Researcher: The target is the ribonuclease P protein component: MLPRHNRIVEPGDFRQVVRRGDKRVTAHLIVYRCPSELVRVGVIVTAKCGNAVVRNTLRRRTRAITRTLIDGGSLTGDVIFRFRCEGSVPSFIELKSEIDDAVSAWSRP

The starting antibody Fv, numbered sequentially along each chain, is: VH: EVQLQESGAELVRPGTSVKMSCKAAGYSIKDHFMGWVKQRPGHGLEWIGDILHGFGIVNYNEKFKGKATLTADTSSSTAYMQLSSLTSEDSALYYCARTSTRIHHAFPYWGQGTLVTVSA VL: DIVMTQSPASLSASVGETVTITCRASENINNYLTWYQQKQGKSPQLLVYNANKLLEGVPSRFSGSGSGTQFSLKINSLQPEDFGSYYCQHDKTSELTFGTGTKLEIK

Predicted starting complex, target first:
């Protein structure tokens, strides 16, 4: 479970990460990041990804993966994970690999 | 090249609502901010709000919460603004604007404006 | 919310003169400042973004400067087409407040 202080809650904060953040596209995600002394995660899952059960599963998995990265110190700043779902829904392994790859791209200069 | 086409002028009665449109011909609006701006004579430009439909995000100037409602239809590349409970203070020219692929935080593309006149 | 105050509110100048318009933010907005020009009867047009970056196609006689709370737009050697109104706008927060405006008129 991702605690509330590690979640992007305010709509304006979401907007600023999209507006000013760095962008990376993966097979199933668009990932945005703003450097910040805060460590907060936002997850956006569109109706293209499936019914409420599927969408909630994707949200839970993304939050679990990011919680591990936060605890390990490899995820910093405000980060948004937006699901593309352009023909397929990612498996857990695909999702974890894509999140790990996106996060590692920002931890190295 | 992005061109924003706004709906035609509106003459409406106080207490009613009006819905105007902004079409981005030939370009998606899903992943761009679509902003709305009010201009009354002598009052300059006033930001109303914007919508980032693909993310389900709408932001409003606090002054316009309850007055303006922003929506979009990405299949037709059209953004909408509805103004409710119209008064004479709502008589103004209303612009839509869009961010670009390179500039996500400012508005290089503007519509021609929709004139709304509220009179008894 | 962040208040954006422009000065002067109006300015008279002749073709060929150089003018400077200022914009003050009530709190730090980094370089998150955009300048727009609005000619009489026309839609606003973006001139400068990120405080000092000129939009492609905008004449080089326009330049922006500043950071934090104090910003300027300079117009070298005014041309007849430069007369109109100028607005700054910030994007530091989700409320993209415009400045109060500066009207540039022919002297």
């Amino acid at each position: 479970m991702l605690p509330r202080h590690n979640r992007i809650v305010e709509p304006g904060d979401f907007r600023q990460v999209v507006r000013r953040g760095d962008k990376r596209v993966t097979a199933h995600l668009i990932v945005y990041r703003c450097p910040s002394e805060l460590v907060r995660v936002g997850v956006i899952v569109t109706a293209k990804c499936g019914n409420a059960v599927v969408r909630n599963t994707l949200r839970r998995r993304t939050r679990a993966i990011t919680r591990t990265l936060i605890d390990g110190g490899s995820l910093t700043g405000d980060v948004i994970f937006r699901f593309r779902c352009e023909g397929s829904v990612p498996s857990f392994i695909e999702l974890k690999s894509e999140i790990d790859d996106a996060v590692s791209a920002w931890s190295r200069p | 090249e992005v061109q924003l086409q706004e709906s035609g002028a509106e003459l409406v009665r106080p207490g009613t609502s009006v819905k105007m449109s902004c079409k981005a011909a030939g370009y998606s609006i899903k992943d761009h901010f679509m902003g709305w701006v009010k201009q009354r004579p002598g009052h300059g430009l006033e930001w109303i709000g914007d919508i980032l439909h693909g993310f389900g995000i709408v932001n409003y100037n606090e002054k316009f919460k309850g007055k303006a409602t922003l929506t979009a239809d990405t299949s037709s590349s059209t953004a909408y603004m509805q103004l409710s409970s119209l008064t004479s203070e709502d008589s103004a020219l209303y612009y839509c604007a869009r961010t670009s692929t390179r500039i996500h935080h400012a508005f290089p593309y503007w519509g021609q404006g929709t004139l709304v006149t509220v009179s008894a | 919310d962040i208040v954006m105050t422009q000065s002067p509110a109006s300015l008279s100048a002749s073709v060929g003169e150089t003018v400077t318009i200022t914009c003050r933010a009530s709190e730090n907005i980094n370089n998150y400042l955009t300048w727009y020009q609005q000619k009489q009867g026309k839609s606003p047009q973006l001139l400068v973004y990120n405080a000092n970056k000129l939009l492609e196609g905008v004449p080089s006689r326009f330049s922006g400067s500043g950071s934090g709370t104090q910003f300027s737009l300079k117009i070298n050697s005014l041309q007849p087409e430069d007369f109109g109104s100028y607005y700054c706008q910030h994007d530091k927060t989700s409320e993209l407040t415009f400045g109060t405006g500066t009207k540039l008129e022919i002297k």

Modeller: All structures and binding outcomes here are computed predictions rather than measurements.

Researcher: What does VH Asn59→Gly do?

Modeller: It ranks far better and becomes the running best. In CDR-H2, asparagine rests against target Arg15, which glycine only grazes. Removing the side chain may relieve crowding, though the contacts alone don't explain so large a gain.

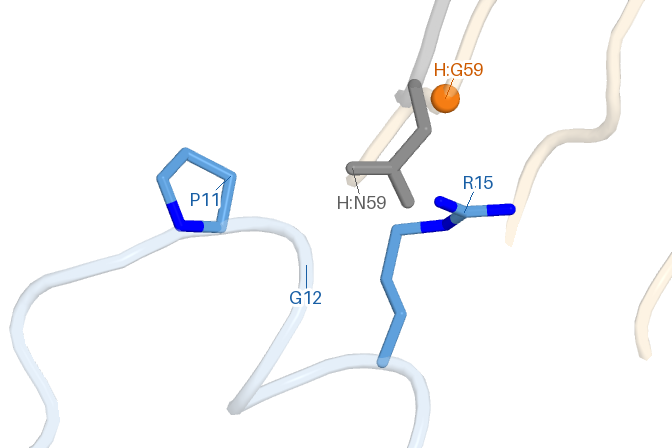
VH Asn59→Gly near target Pro11, Gly12 and Arg15, with the old residue gray, the new orange and the target blue. The close-ups each come from a single predicted structure, whose polar contacts are dashed; the text goes by what most predictions agree on, which may be fewer bonds.

Researcher: How about VH Phe33→Glu + VH Ile57→Asp + VL Asp91→Trp?

Modeller: That ranks far worse, with no reliable placement on the target. Beforehand, the two VH residues together cover target Phe14, Arg15, Val18 and Arg19, while VL Asp91 forms a salt bridge with target Arg20. Losing both nonpolar packing and a charge pair is plausibly costly, but no swap is isolated.

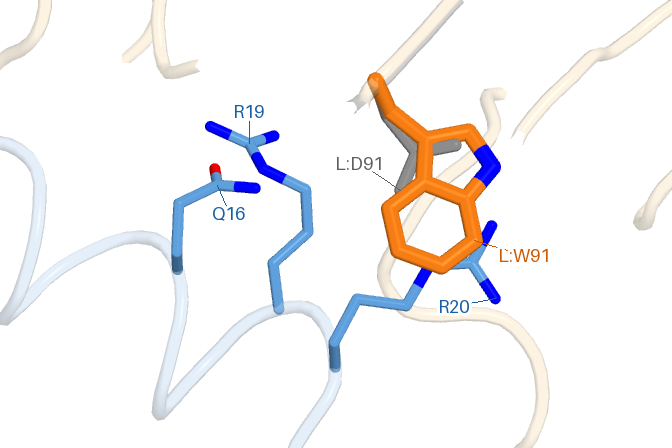
VL Asp91→Trp overlaid on the earlier pose, beside target Gln16, Arg19 and Arg20.

Researcher: And VH Asp31→Glu + VH Leu52→Val + VH Phe55→Trp?

Modeller: It ranks about the same, so the running best stays. Glutamate keeps the salt bridge to target Arg82 and adds Lys23. Valine loses leucine's contact with target Val18, while tryptophan trades target Phe14 for Val18 and Tyr32. Gains and losses may cancel.

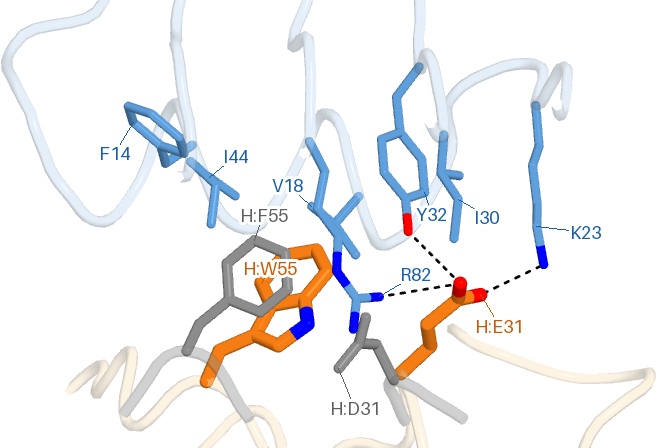
VH Phe55→Trp + VH Asp31→Glu among target Val18, Lys23, Tyr32, Ile44 and Arg82.

Researcher: What comes of VH Leu52→Ile + VH His104→Arg + VL Lys92→Tyr?

Modeller: This step outperforms the running best in silico, and all three swaps carry forward. The CDR-H3 arginine still lies against target Arg19 and adds hydrogen bonds to the backbone of target Val18 and Gly21, at a helix end. Isoleucine touches target Arg15 as well as Val18, while VL position 92 still only brushes target Gln16. The hydrogen bonds are a plausible contributor, but credit belongs to the group.

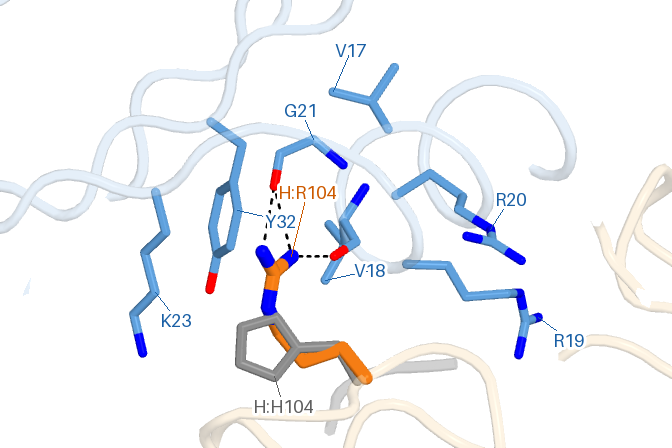
VH His104→Arg beside target Val18, Arg19 and Gly21.

Researcher: What about VL Tyr32→Arg?

Modeller: It ranks far worse. The CDR-L1 tyrosine lies against target Arg20, and arginine puts a like charge there. Target Arg20 also loses its contacts with VH His105, VL Asn50 and VL Asp91, suggesting that repulsion disrupts the whole cluster.

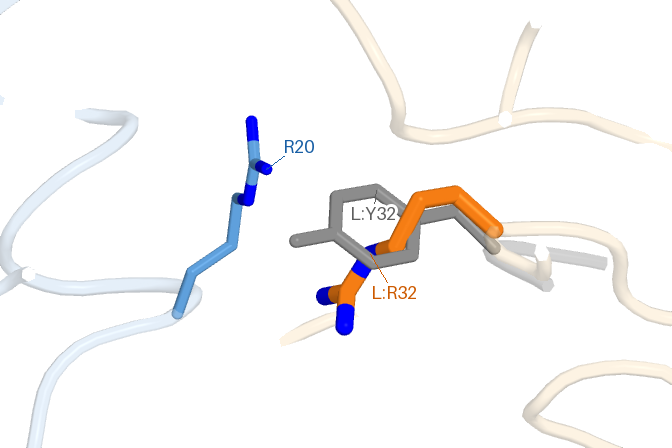
VL Tyr32→Arg next to target Arg20.

Researcher: How does VH Phe33→Leu fare?

Modeller: The swap is computed to be unfavorable. The CDR-H1 ring spans Arg15, Val18 and Arg19 on the target helix, whereas leucine reaches only Arg19. The salt bridge from VH Asp50 to target Arg19 also disappears.

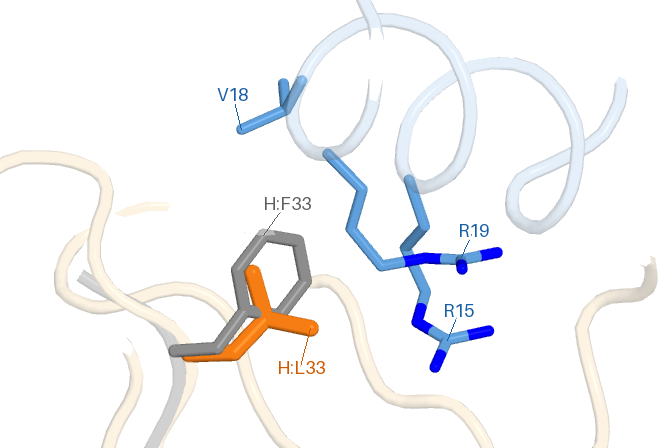
VH Phe33→Leu facing target Arg15, Val18 and Arg19.

Researcher: And VH Phe33→Gln?

Modeller: It also ranks worse. Glutamine hydrogen-bonds to target Arg19, but that apparently cannot replace the ring's broad packing.

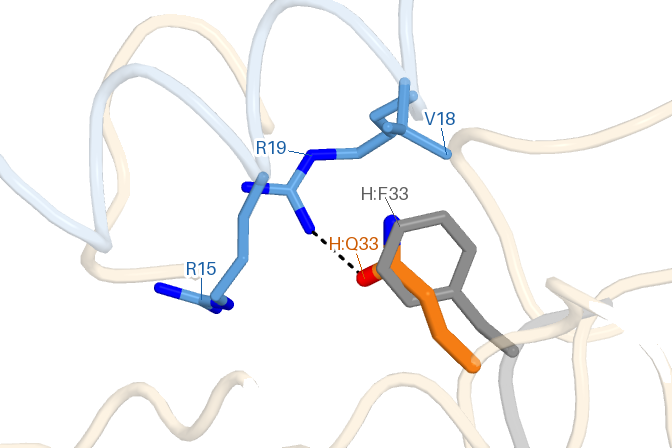
VH Phe33→Gln with target Arg15, Val18 and Arg19.

Researcher: What of VH Phe33→Tyr?

Modeller: Tyrosine underperforms in silico too. It keeps contact with target Arg15 and Arg19 and hydrogen-bonds to the Arg15 backbone, but leaves Val18. All three replacements lose target Val18 and the bridge from VH Asp31 to target Arg82, so phenylalanine may both cover a nonpolar spot and position its loop.

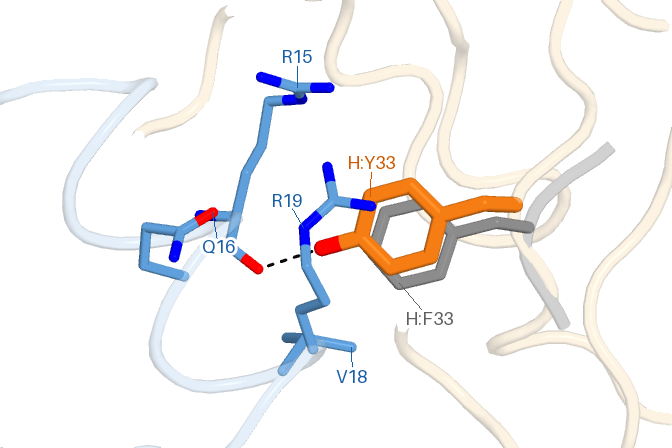
VH Phe33→Tyr near target Arg15, Gln16, Val18 and Arg19.

Researcher: What happens with VL Asp91→Glu?

Modeller: It ranks worse. This CDR-L3 residue retains its salt bridge to target Arg20 and backbone hydrogen bond to Gln16, but stops leaning on Arg19. With charge unchanged, the extra length may fit less well.

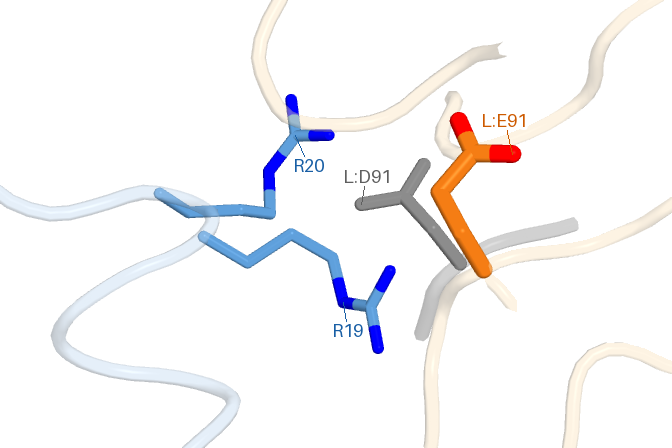
VL Asp91→Glu beside target Arg19 and Arg20.

Researcher: And VH Ile57→Leu?

Modeller: It is computed to be favorable and becomes the running best. Both CDR-H2 side chains touch target Phe14 and Arg15. Elsewhere, VH Gly54 gains a backbone hydrogen bond to target Arg82, and VL Asp91 loses its packing against target Arg19. The different branching may let the loop settle better.

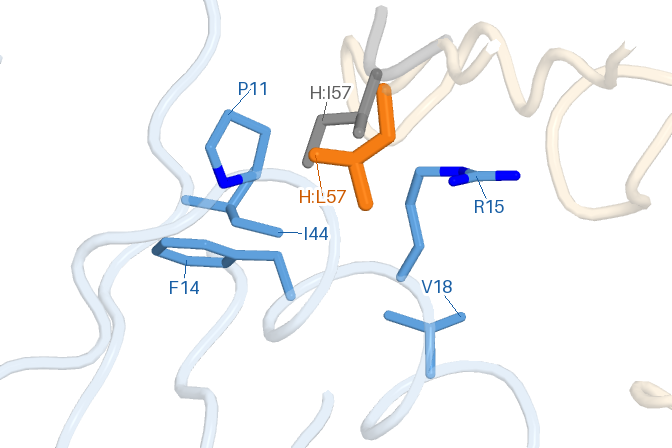
VH Ile57→Leu near target Phe14, Arg15 and Val18.

Researcher: How does VH Asp50→Gln + VH Arg104→Met + VH His105→Gln compare?

Modeller: It ranks far worse, and no dependable binding geometry emerges. The original aspartate bridges target Arg15 and Arg19, the arginine bonds to the target backbone, and the histidine rests on target Arg20. Any of these losses could matter.

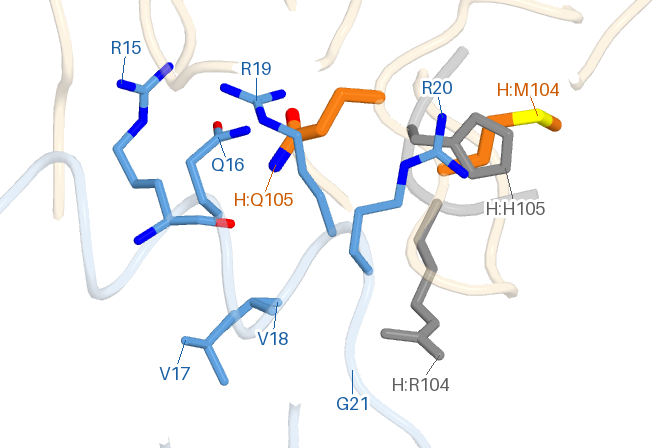
VH Arg104→Met + VH His105→Gln overlaid on the earlier pose, along target Arg15 through Gly21.

Researcher: What does VL Leu96→Asp give?

Modeller: It underperforms in silico. Leucine in CDR-L3 sits against target Arg19, and aspartate instead forms salt bridges with target Arg15 and Arg19. However, VH Asp50 loses its own bridge to that Arg19. The two acids may compete, so nonpolar packing is given up for little return.

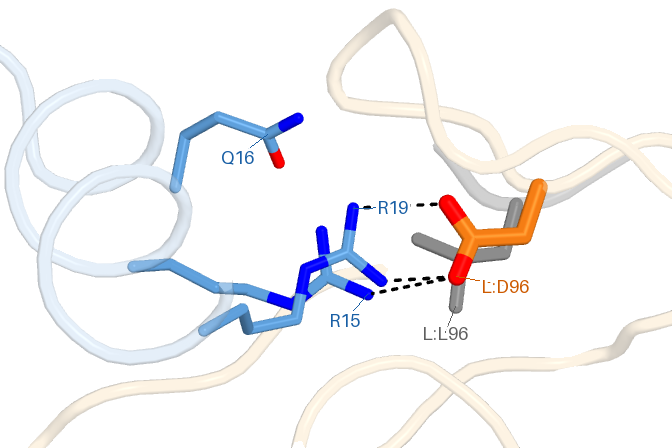
VL Leu96→Asp near target Arg15, Gln16 and Arg19.

Researcher: And VH Phe55→Glu + VH Val58→Ile + VH Arg104→Gly?

Modeller: This step ranks far worse, leaving the complex too uncertain to interpret. Beforehand, phenylalanine nestles among target Val18, Tyr32, Ile44 and Arg82, arginine holds the helix end, and valine hardly meets the target. Removing two anchors together is a likely cause.

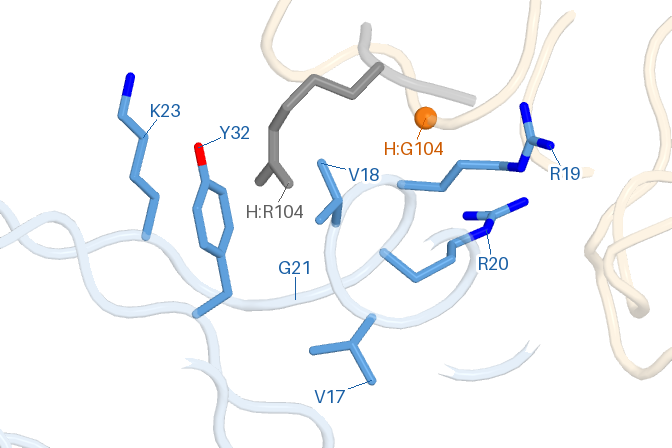
VH Arg104→Gly overlaid on the earlier pose, near target Val18, Arg19, Gly21 and Tyr32.

Researcher: What about VH Phe55→Glu alone?

Modeller: It ranks worse, though less severely than the triple swap. Glutamate abandons the ring's largely nonpolar patch and merely skims target Ala47, while VH Gly54 loses its bond to target Arg82. The site seems to prefer a hydrophobic ring despite the nearby positive charge.

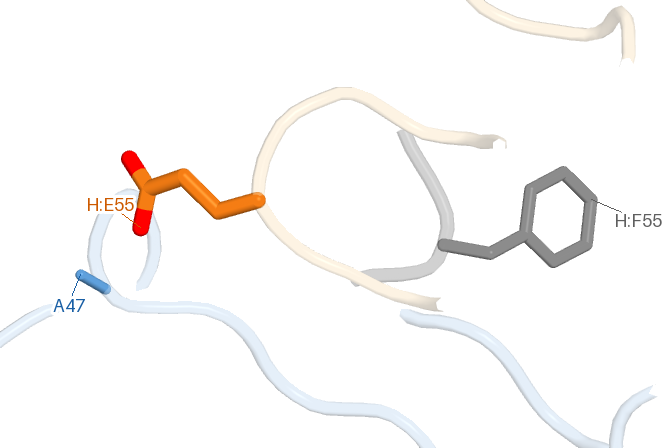
VH Phe55→Glu near target Ala47, with the old binder overlaid on the new pose.

Researcher: How does VH Phe33→Leu do now that VH Leu57 is present?

Modeller: Again it is computed to be unfavorable. As before, leucine loses target Arg15 and Val18, and VH Asp50 loses target Arg19, which supports the case for phenylalanine.

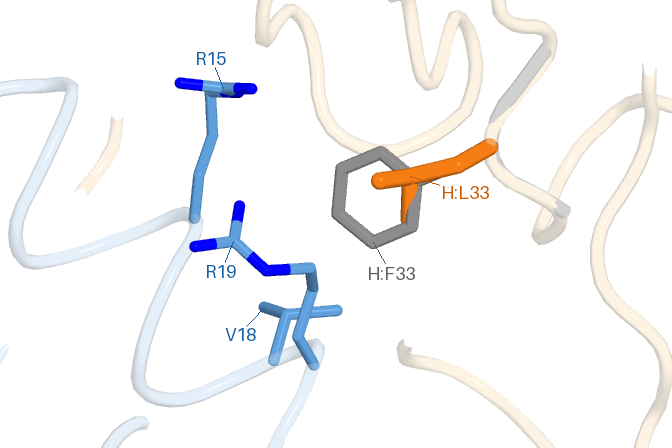
VH Phe33→Leu beside target Arg15, Val18 and Arg19.

Researcher: What follows from VH Asp31→Leu + VH Gly59→Ser + VL Tyr92→Leu?

Modeller: The combination ranks worse. VH Leu31 replaces the salt bridge to target Arg82 with packing against target Ile30 and Arg82. Serine puts a side chain back against target Arg15, and VL Leu92 gains a backbone hydrogen bond to target Gln16. The lost charge pair or renewed crowding could be responsible.

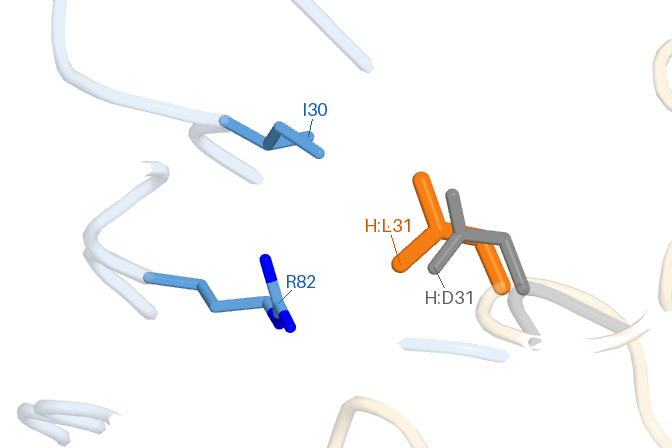
VH Asp31→Leu beside target Ile30 and Arg82.

Researcher: And VH Asp31→Leu + VL Tyr32→Ile + VL Tyr92→Leu?

Modeller: It underperforms by a wide margin in silico. The bridge to target Arg82 goes again. Isoleucine still touches target Arg20, but hydrogen bonds from VL Asn50 to target Arg20 and VL Asp91 to target Gln16 vanish. This hints that VL Tyr32 organizes its neighbors, without isolating its effect.

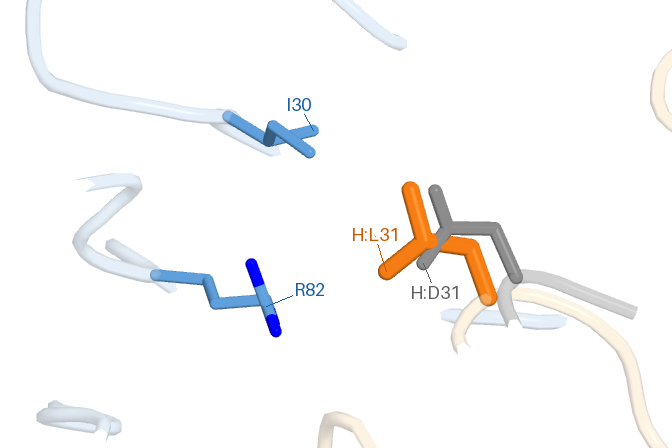
VH Asp31→Leu with target Ile30 and Arg82.

Researcher: How about VH Leu57→Met + VH Arg104→Asn + VL Asn31→Ser?

Modeller: That ranks far worse. Methionine adds contact with target Val18, and serine drops a marginal one with target Arg20. VH Asn104 keeps target Arg19 but loses Tyr32 and the backbone bonds to Val18 and Gly21. Its shorter reach is a plausible cause, though the other swaps may contribute.

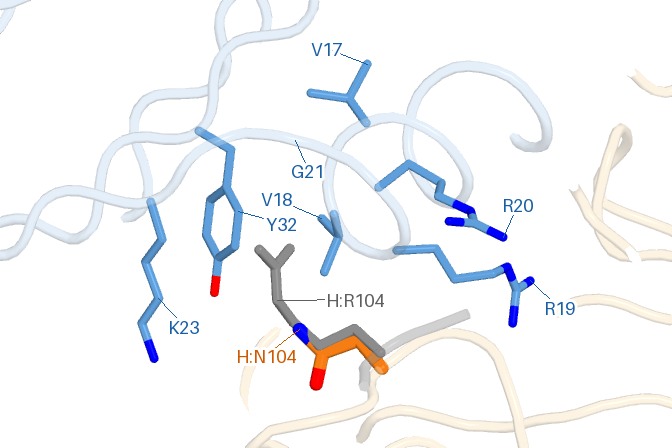
VH Arg104→Asn near target Val18, Arg19, Gly21 and Tyr32.

Researcher: Which design is best overall?

Modeller: The one carrying VH Leu52→Ile + VH Ile57→Leu + VH Asn59→Gly + VH His104→Arg + VL Lys92→Tyr. It ranks far better than the start, with a confidently predicted interface: VH: EVQLQESGAELVRPGTSVKMSCKAAGYSIKDHFMGWVKQRPGHGLEWIGDIIHGFGLVGYNEKFKGKATLTADTSSSTAYMQLSSLTSEDSALYYCARTSTRIRHAFPYWGQGTLVTVSA VL: DIVMTQSPASLSASVGETVTITCRASENINNYLTWYQQKQGKSPQLLVYNANKLLEGVPSRFSGSGSGTQFSLKINSLQPEDFGSYYCQHDYTSELTFGTGTKLEIK

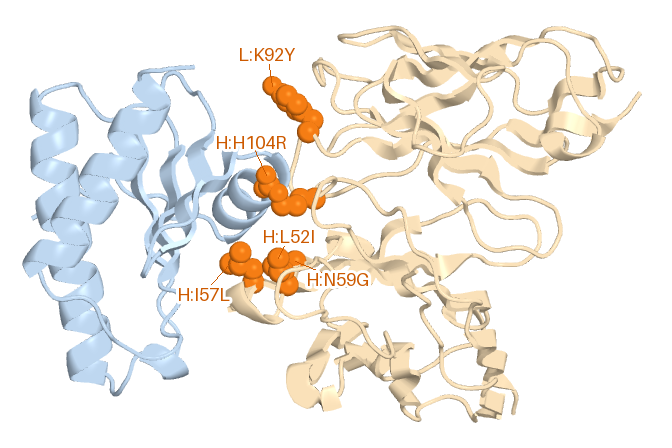
The final complex, with the target pale blue, the binder pale orange and changed side chains as orange spheres.

Researcher: What does this target want from a binder?

Modeller: The predictions favor surrounding its arginine-rich helix with rings and well-placed acids. That means phenylalanine at VH 33, tyrosine at VL 32, and aspartates at VH 50 and VL 91, with another acid at VH 31 for target Arg82. They also favor an aromatic at VH 55, leucines at VH 57 and VL 96, glycine at VH 59, and probably arginine at VH 104 to reach the target backbone. They disfavor positive charge at VL 32, beside target Arg20, and trading nonpolar packing for extra acids, even where new salt bridges form.